A phenylalanine on a helix, in a patch of isoleucines and charged side chains, was the most distinctive residue of the site. The target was an archaeal mRNA interferase toxin of the RelE/StbE family, from a type II toxin-antitoxin system, and the binder was an antibody Fv. All structures and binding effects were computed, and none was measured.

Target sequence: MKYKIKTTKPFEKDFKNSNKNIREIAINKIEKLRNNPHSFKRLHGSLKGKYSLRVGEYRIVYAIDDDKKEVILYCLSHRKKVYERV

Starting design: VH: QVQLVESGPALVKPTQTLTLTCSFSGFEISFSTNWVSWIRQPPGKALEWLALILSKELEFYSSSLKTRLTISKDTSKSQVVLTMTNMDPVDTATYYCARMHYISELFQSVFDLWGRGTLVTVSS VL: QPVLTQPPSASGTPGQRVTISCSGSSSNIGSNLVSWYQQVPGTAPKLLIYGNNNRPSGVPDRFSGSKSATSASLAISGLQSEDEADYYCAAWDSSESFPTVFGGGTKLTVL

Predicted structure:
């Protein structure tokens, strides 16, 4: 059973402001999250409990709610700014 | 079971605002796979894409018409609303809502399900 | 004016093979997959071809597509009277804010 994707207002703003190539790659990779959201990089420190999905020089920071079968997308941020945003 | 149905006025006067509703069933708008779009077709002419909504606050518009268009999703209903301001006789067309489905294996999105369309005539 | 160029009309007789061309550029057909839509007069369009040459369920195998460089082609073999319709190509265009542009359409007449 695939996970449902939930977006947040910060993520939607980031996505709308990204270039077209990044948006296309992001959509494709987010679809893969629906099948296996635990397989990507686990974050630590202030982002403990969240995960990172690579989209070129950008990262999607997300969390998994296994009880509801949901993936919550928090931001689409440049790799050097991830800990500054969330 | 899976369908989209357009509703709205058949006749609009110049300068008025057009509001169209797309009621859909059998699927949900999903950020990564299923989106709802509006396309219009003037009589005897080609298809023209108007707008797309991926989530409640994530929408895209035709660059030539974006100042006149608003697309929104009702959070409590399976409905998408298109508003087009300052209507003109050249905007006379059949307006379609369609599902835009993303085929992840191909990295391609397609309009795989269409409503029957609703003819809107703009006339004084 | 449409970004993708199609001949405005085409014709054939029952049983013939007919092709409909779609000319684009490196920013659309040259870089992206092509889809085709069939619109029978008085009805909504329906998806006919995706991924250049894949048929959705229910589309007869006499419909096929191809792509070479910046051009695409829809072929209809064994032409039948019910194939009389308008045909539209579509592809994503990297120069546009939205992923899909349509061709101008080709009206196919079955004689």
């Amino acid at each position: 059973m695939k996970y449902k994707i939930k977006t947040t207002k910060p993520f939607e703003k980031d996505f709308k402001n990204s270039n077209k190539n990044i948006r296309e790659i992001a959509i494709n990779k987010i679809e893969k999250l629906r099948n296996n959201p635990h397989s990507f990089k686990r974050l630590h420190g202030s982002l403990k409990g969240k995960y990172s999905l690579r989209v070129g020089e950008y990262r999607i920071v997300y969390a998994i709610d296994d009880d509801k079968k949901e993936v919550i997308l928090y931001c689409l941020s440049h790799r050097k700014k991830v800990y500054e945003r969330v | 079971q899976v369908q989209l149905v357009e509703s709205g006025p058949a006749l609009v006067k110049p300068t008025q605002t057009l509001t169209l509703t797309c009621s859909f069933s059998g699927f949900e708008i999903s950020f990564s796979t299923n989106w709802v779009s509006w396309i219009r077709q003037p009589p005897g002419k080609a298809l023209e894409w108007l707008a797309l909504i991926l989530s409640k606050e994530l929408e895209f518009y035709s660059s030539s018409l974006k100042t006149r268009l608003t697309i929104s999703k009702d959070t409590s209903k399976s409905q998408v609303v298109l508003t087009m301001t300052n209507m003109d006789p050249v905007d006379t067309a059949t307006y379609y809502c369609a599902r835009m489905h993303y085929i992840s294996e191909l990295f391609q999105s397609v309009f795989d399900l269409w409503g029957r369309g609703t003819l809107v005539t703009v006339s004084s | 004016q449409p970004v993708l160029t199609q001949p405005p009309s085409a014709s054939g007789t029952p049983g013939q093979r007919v092709t409909i061309s779609c000319s684009g550029s490196s920013s659309n057909i040259g870089s992206n997959l092509v889809s085709w839509y069939q619109q029978v007069p008085g009805t909504a369009p329906k998806l006919l071809i995706y991924g250049n040459n894949n048929r959705p369920s229910g589309v007869p195998d006499r419909f096929s597509g191809s792509k070479s460089a910046t051009s695409a082609s829809l072929a209809i073999s064994g032409l039948q009277s019910e194939d009389e319709a308008d045909y539209y190509c579509a592809a994503w265009d990297s120069s546009e804010s939205f992923p899909t542009v349509f061709g101008g359409g080709t009206k196919l007449t079955v004689l």

Binder residues carry the prefix H: (heavy chain) or L: (light chain), and target residues carry none. Numbering is sequential along each chain rather than by an antibody scheme. Each round edited the best design so far.

Round 1 made H:F31V in CDR-H1. The starting design had no reliable binding mode, so the phenylalanine's contacts were unknown. Predicted binding was weaker, and the edit was dropped. The variant could not be placed reliably either, leaving no structural explanation.

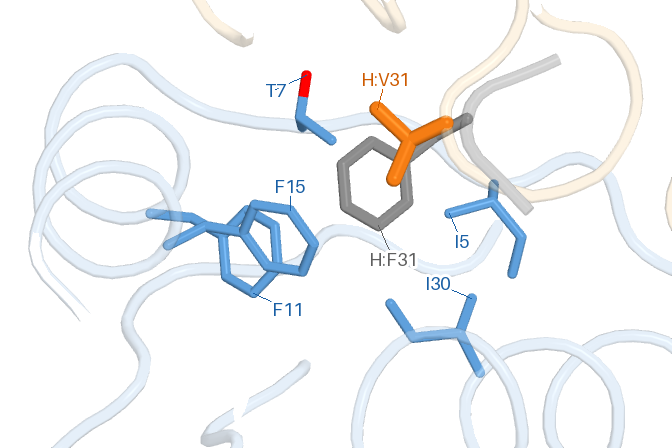
H:F31V, with the old side chain gray, the new one orange, and target I5, T7, F11, F15 and I30 blue. In every panel, a dashed line is a polar contact in that particular model; only those that persist from model to model count as bonds in the text.

Round 2 introduced H:S104A in CDR-H3, where the serine likewise had no assignable contacts. The edit was predicted to stabilize the complex and was carried forward. The binder now took a defined position, with H:A104 resting against E31 and making a backbone hydrogen bond to N28. Removing the hydroxyl may have let the loop approach the helix without burying a polar group.

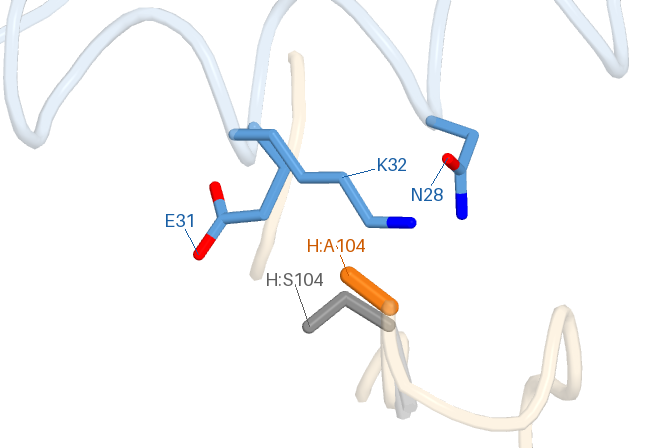
H:S104A beside target N28, E31 and K32.

In round 3, H:S32T/H:S55W replaced two serines. H:S32 had touched I30 and E31 and hydrogen-bonded to the latter, while H:S55 in CDR-H2 had hydrogen-bonded to E12. The pair weakened predicted binding and was discarded. The binding mode became uncertain, possibly through crowding, though neither edit could be singled out.

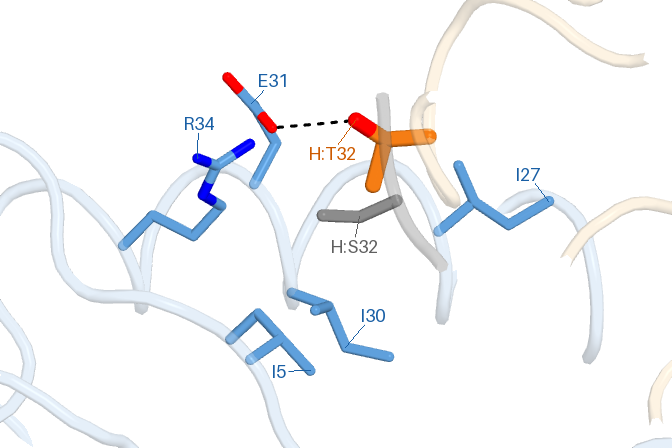
H:S32T among target I27, I30, E31 and R34.

Round 4 tested H:S32A/H:E59G, removing the hydroxyl that bonded to E31 and a CDR-H2 carboxylate that formed a salt bridge with K16. Predicted binding was essentially unchanged, and the edits were not adopted. H:A32 still lay against I30 and E31, whereas H:G59 only grazed K16. Hydrogen bonds from H:T33 to E31 and R34, and from H:Y102 to N28, also disappeared. These polar contacts may have contributed little overall, since water competes for such groups.

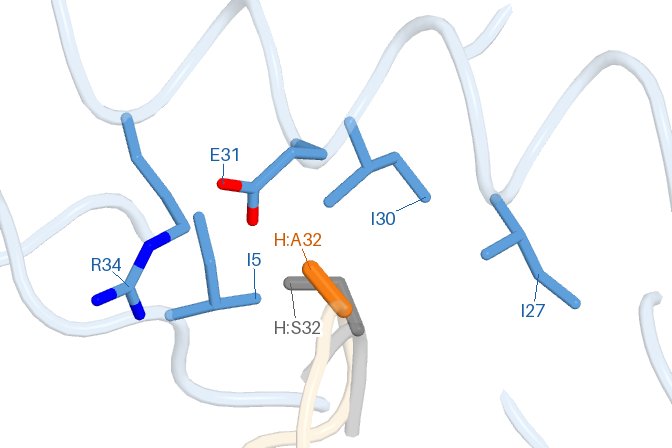
H:S32A among target I27, I30, E31 and R34.

Round 5 applied H:F107K to a CDR-H3 phenylalanine that leaned on N28. Predicted binding was stronger, and the edit joined H:S104A in the best design so far. Lysine kept the N28 contact, while in CDR-L3, L:S97 gained a hydrogen bond to R23 and L:F98 settled against F15 and R23. A flexible, charged side chain may have suited this polar spot better than a ring, allowing the light chain to engage.

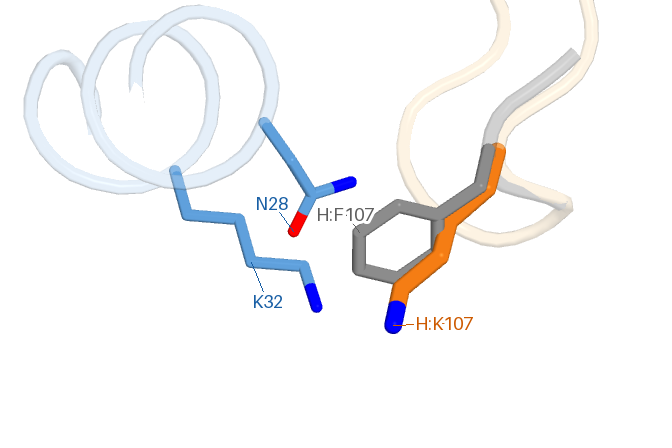
H:F107K near target N28 and K32.

Round 6 repeated H:F31V in this new background, where the phenylalanine nestled among I5, T7, F11, F15, I27 and I30. The edit was predicted to destabilize the complex greatly. Valine made only glancing contact with T7, I27 and I30, and the H:T33–R34 and H:Y102–N28 hydrogen bonds were lost. L:W92 reached K20, but H:E57 approached the like-charged E12. Valine was probably too short to fill this largely hydrophobic pocket.

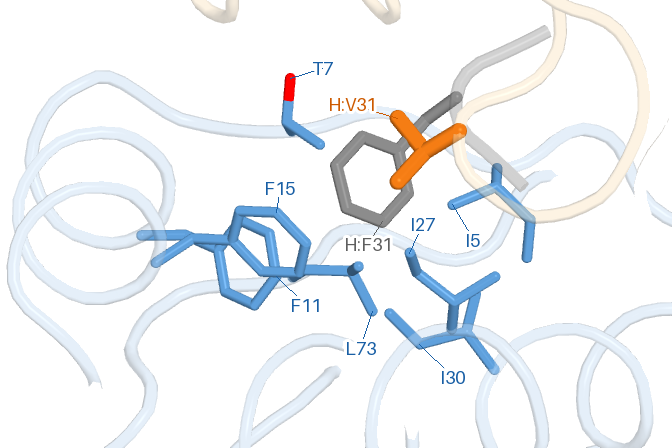
H:F31V surrounded by target I5, T7, F11, F15, I27, I30 and L73.

In round 7, H:F60W enlarged a CDR-H2 ring that contacted F15 and R23. Much weaker binding was predicted. Tryptophan kept F15 but exchanged R23 for K16. Although L:W92 gained contact with K20, H:E28 lost its salt bridge to K4, and H:F31 drew away from I5 and I27. With these neighbors, the larger ring apparently shifted the binder at the expense of CDR-H1.

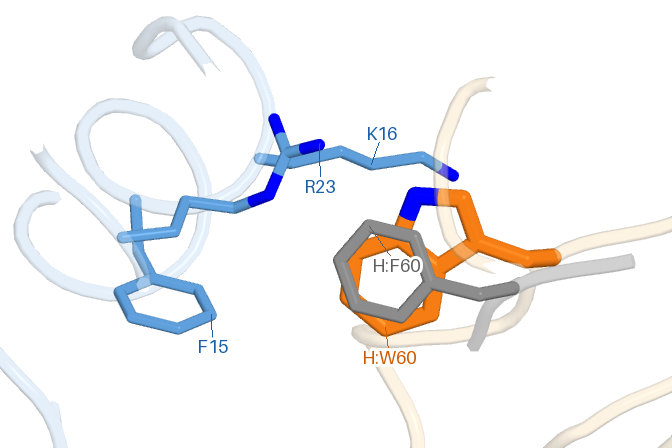
H:F60W beside target F15, K16 and R23.

Round 8 made H:F31W, altering the ring held between the strand residues I5 and T7 and the helical F11, F15, I27 and I30. Predicted binding fell sharply, and no dependable binding mode remained. The indole was probably too large or the wrong shape for the pocket.

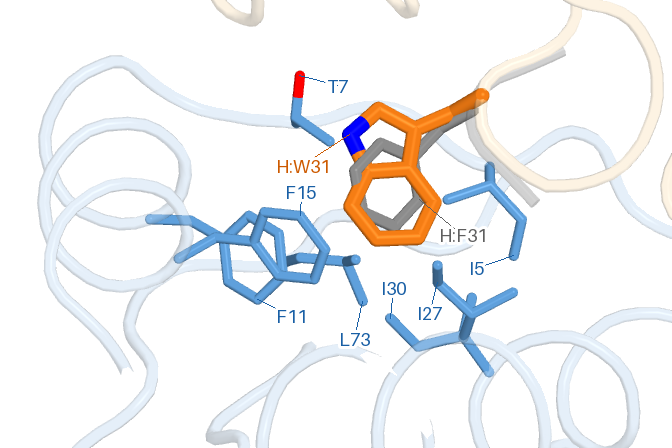
H:F31W surrounded by target I5, T7, F11, F15, I27, I30 and L73.

Round 9 introduced H:L54F at a CDR-H2 leucine that rested on F15. The edit was predicted to destabilize the complex. The new ring met I27 instead, while H:F31 lost I5 and I27, and H:T33 no longer lay against E31. A new backbone hydrogen bond between L:S95 and K20 did not compensate. The ring may have competed with H:F31 for space around I27.

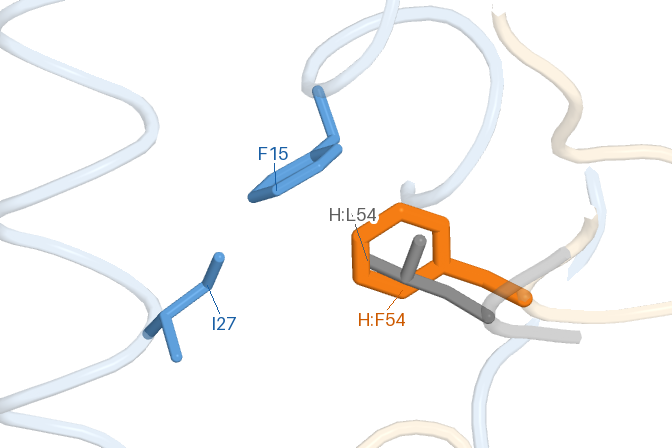
H:L54F near target F15 and I27.

In round 10, H:L54A trimmed the same leucine, F15's partner, to a methyl side chain. Predicted binding was far weaker. Alanine made no persistent target contact, and H:F31 and H:T33 lost the same packing as in round 9. Similar losses with larger and smaller residues suggested that leucine helped seat CDR-H1.

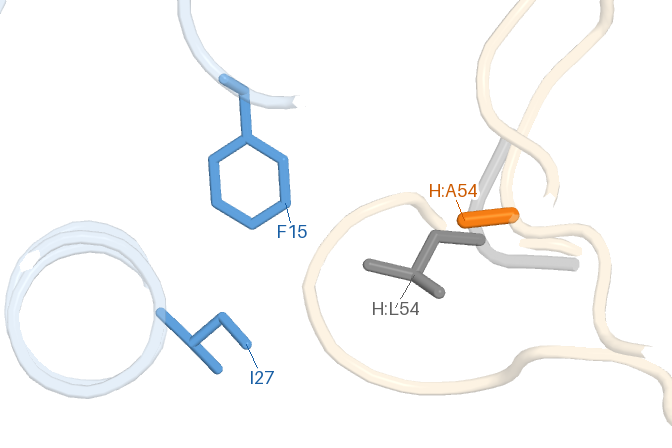
H:L54A near target F15 and I27.

Round 11 combined H:F31M/H:L54I, changing both the pocket phenylalanine and the leucine on F15. A large destabilization was predicted, and the binder's position became uncertain. Both replacements were hydrophobic, suggesting that shape also mattered, but their effects could not be separated.

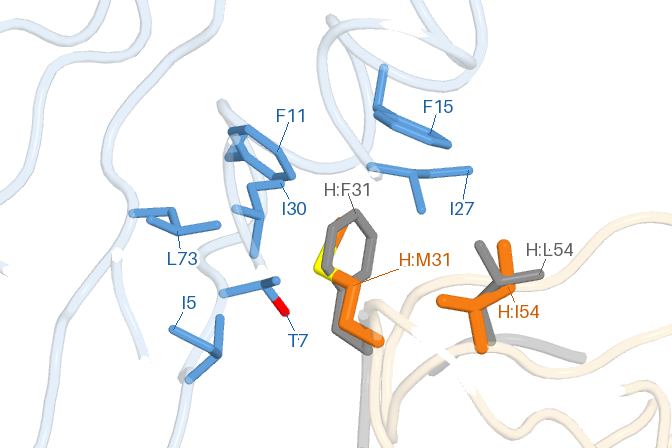
H:F31M/H:L54I among target I5, F11, F15, I27 and I30.

Round 12 tested H:S30Y at a CDR-H1 serine that only brushed R34. The variant had weaker predicted binding. Tyrosine lay against K4, but H:T33 lost its packing on E31. The added bulk may have disturbed the loop by more than the new contact was worth.

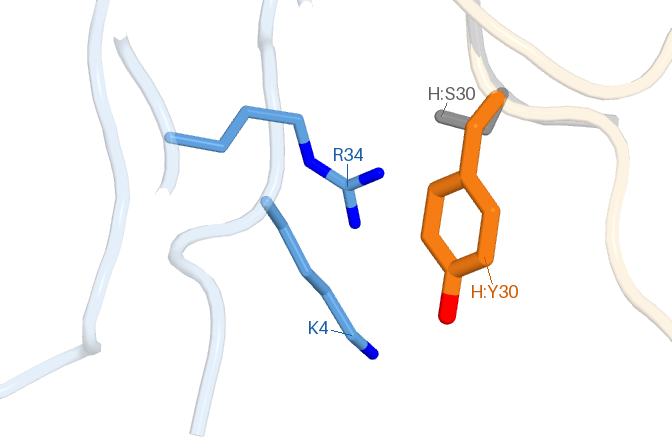
H:S30Y with target K4 and R34.

In round 13, H:L54S put a small polar residue in place of the leucine contacting F15. The edit was predicted to destabilize the complex severely, and the binder could no longer be placed reliably. Serine presumably lacked both the reach and the nonpolar surface to cover F15.

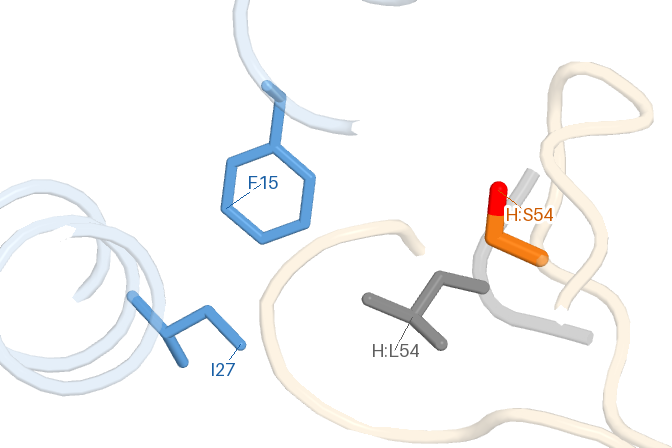
H:L54S near target F15 and I27.

Round 14 edited both chains with H:L58F/L:E96L. The CDR-H2 leucine had lain across E12, F15 and K16, and the CDR-L3 glutamate had scarcely reached K20. Predicted binding was much weaker. No clear binding mode emerged, so contacts could not show which edit was responsible.

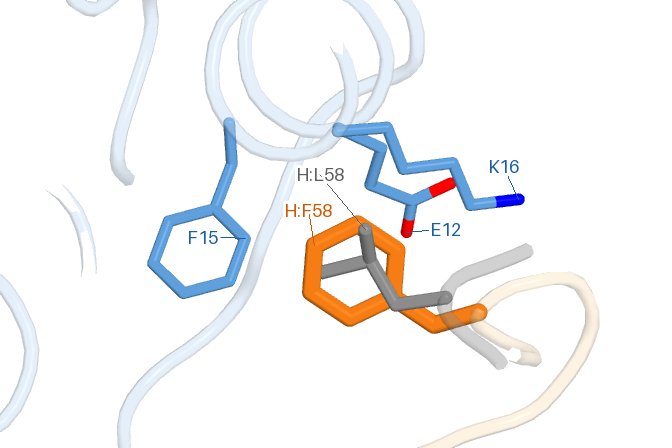
H:L58F beside target E12, F15 and K16.

Round 15 made H:L58P, replacing only the leucine that spanned E12, F15 and K16. Weaker binding was predicted. Proline retained F15 and K16 but not E12, H:E57 moved close to that residue's like charge, and H:F31 lost I5. Proline's shorter reach and constrained backbone may have reshaped the loop.

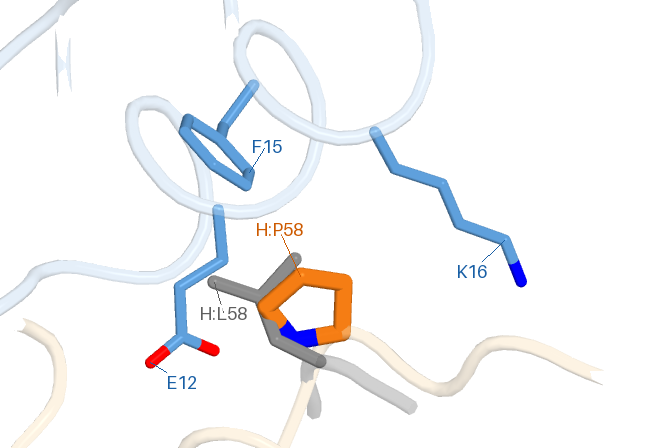
H:L58P beside target E12, F15 and K16.

In round 16, H:K107Q substituted a neutral amide for the lysine lying on N28. This greatly weakened predicted binding, so the round 5 design remained the best design so far. Glutamine still touched N28, yet the H:E28–K4 salt bridge broke and H:F31 lost I5 and I27. Lysine's advantage over both glutamine and phenylalanine suggested a role for positive charge, though its direct contacts did not explain why.

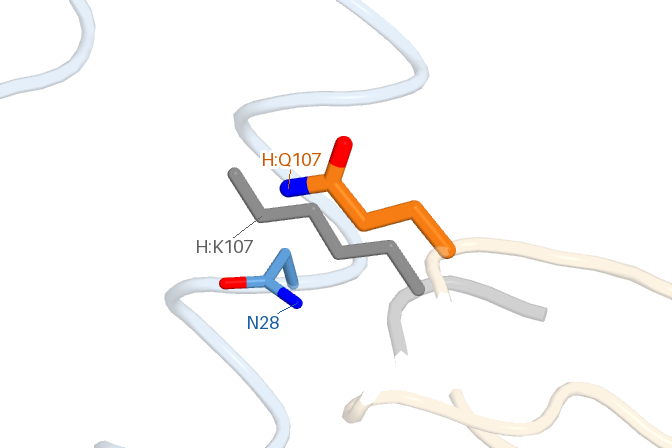
H:K107Q next to target N28.

Round 17 paired H:F60W/L:P99I. The phenylalanine had contacted F15 and R23, while the CDR-L3 proline had no lasting contact with the target. Together the edits were predicted to stabilize the complex, and both were kept. H:W60 now spanned F15, K16 and R23, and H:E57 gained a backbone hydrogen bond to E12, although H:E59 lost its salt bridge to K16. L:I99 stayed off the target, yet it was the only difference from the round 7 variant. It probably acted indirectly, perhaps by adjusting CDR-L3 to accommodate the tryptophan, but it was never tested alone.

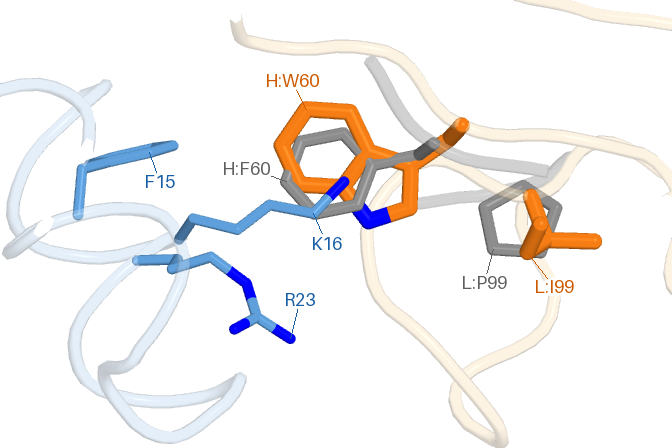
H:F60W/L:P99I with target F15, K16 and R23.

Round 18 introduced H:Y102W/L:S94N. The CDR-H3 tyrosine had covered I27, N28 and E31 and hydrogen-bonded to N28, while the CDR-L3 serine had skimmed K20. Predicted binding was far weaker, and the pair was rejected. H:W102 kept I27, N28 and the hydrogen bond but lost E31, as did H:A104, and H:F31 lost I5. Meanwhile, L:N94 packed against and hydrogen-bonded to K20, H:S30 bonded to R34, and L:W92 met E24. These peripheral gains apparently did not offset looser central packing, though neither edit was isolated.

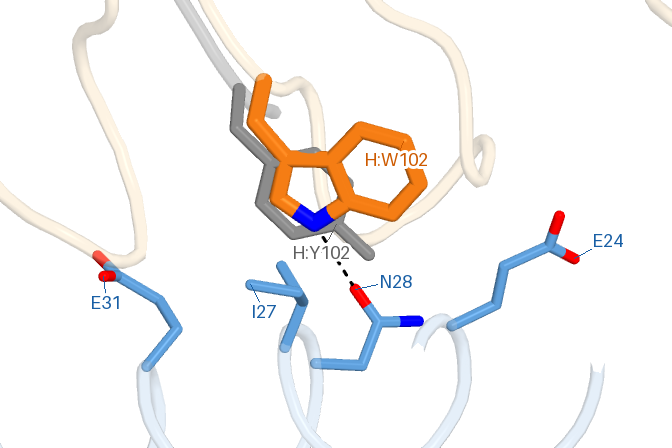
H:Y102W among target E24, I27, N28 and E31.

The best design overall came from round 17 and carried H:F60W/H:S104A/H:F107K/L:P99I. Its predicted binding was far stronger than that of the starting design, and its interface was modelled with confidence.

Final design: VH: QVQLVESGPALVKPTQTLTLTCSFSGFEISFSTNWVSWIRQPPGKALEWLALILSKELEWYSSSLKTRLTISKDTSKSQVVLTMTNMDPVDTATYYCARMHYIAELKQSVFDLWGRGTLVTVSS VL: QPVLTQPPSASGTPGQRVTISCSGSSSNIGSNLVSWYQQVPGTAPKLLIYGNNNRPSGVPDRFSGSKSATSASLAISGLQSEDEADYYCAAWDSSESFITVFGGGTKLTVL

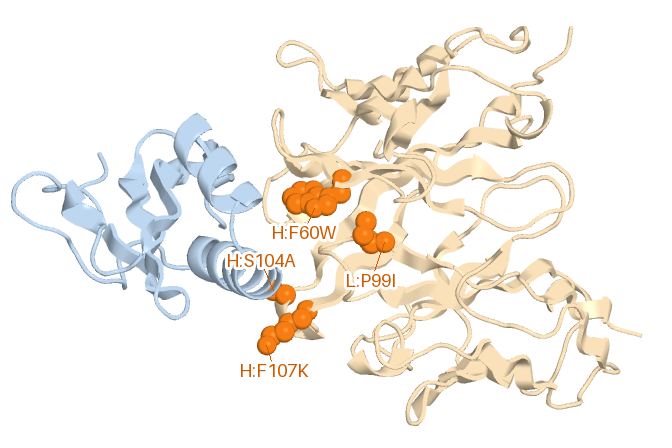
The final complex, with the target pale blue, the binder pale orange and side chains that differ from the start as orange spheres.

The predictions favored a closely fitted hydrophobic center. Phenylalanine at H:31 occupied the pocket lined by I5, T7, F11, F15, I27, I30 and L73, where neither valine nor tryptophan could substitute. Leucines were preferred at H:54 and H:58, around F15, and the aromatic H:W35, H:Y102 and L:F98 covered I27. Tryptophan at H:60 was favored only alongside isoleucine at L:99. Near N28 and E31, the preferred side chains were a small alanine at H:104 and a positively charged lysine at H:107.

Polar contacts with K4, E12, K16, R23, N28, E31 and R34 surrounded this center, but the H:S32 hydrogen bond and the H:E59 salt bridge appeared dispensable. The predictions disfavored resizing H:31 or H:54, placing proline at H:58, and adding a bulky ring at H:30. Above all, they disfavored edits that loosened H:F31 in its pocket, even when new contacts formed at the rim.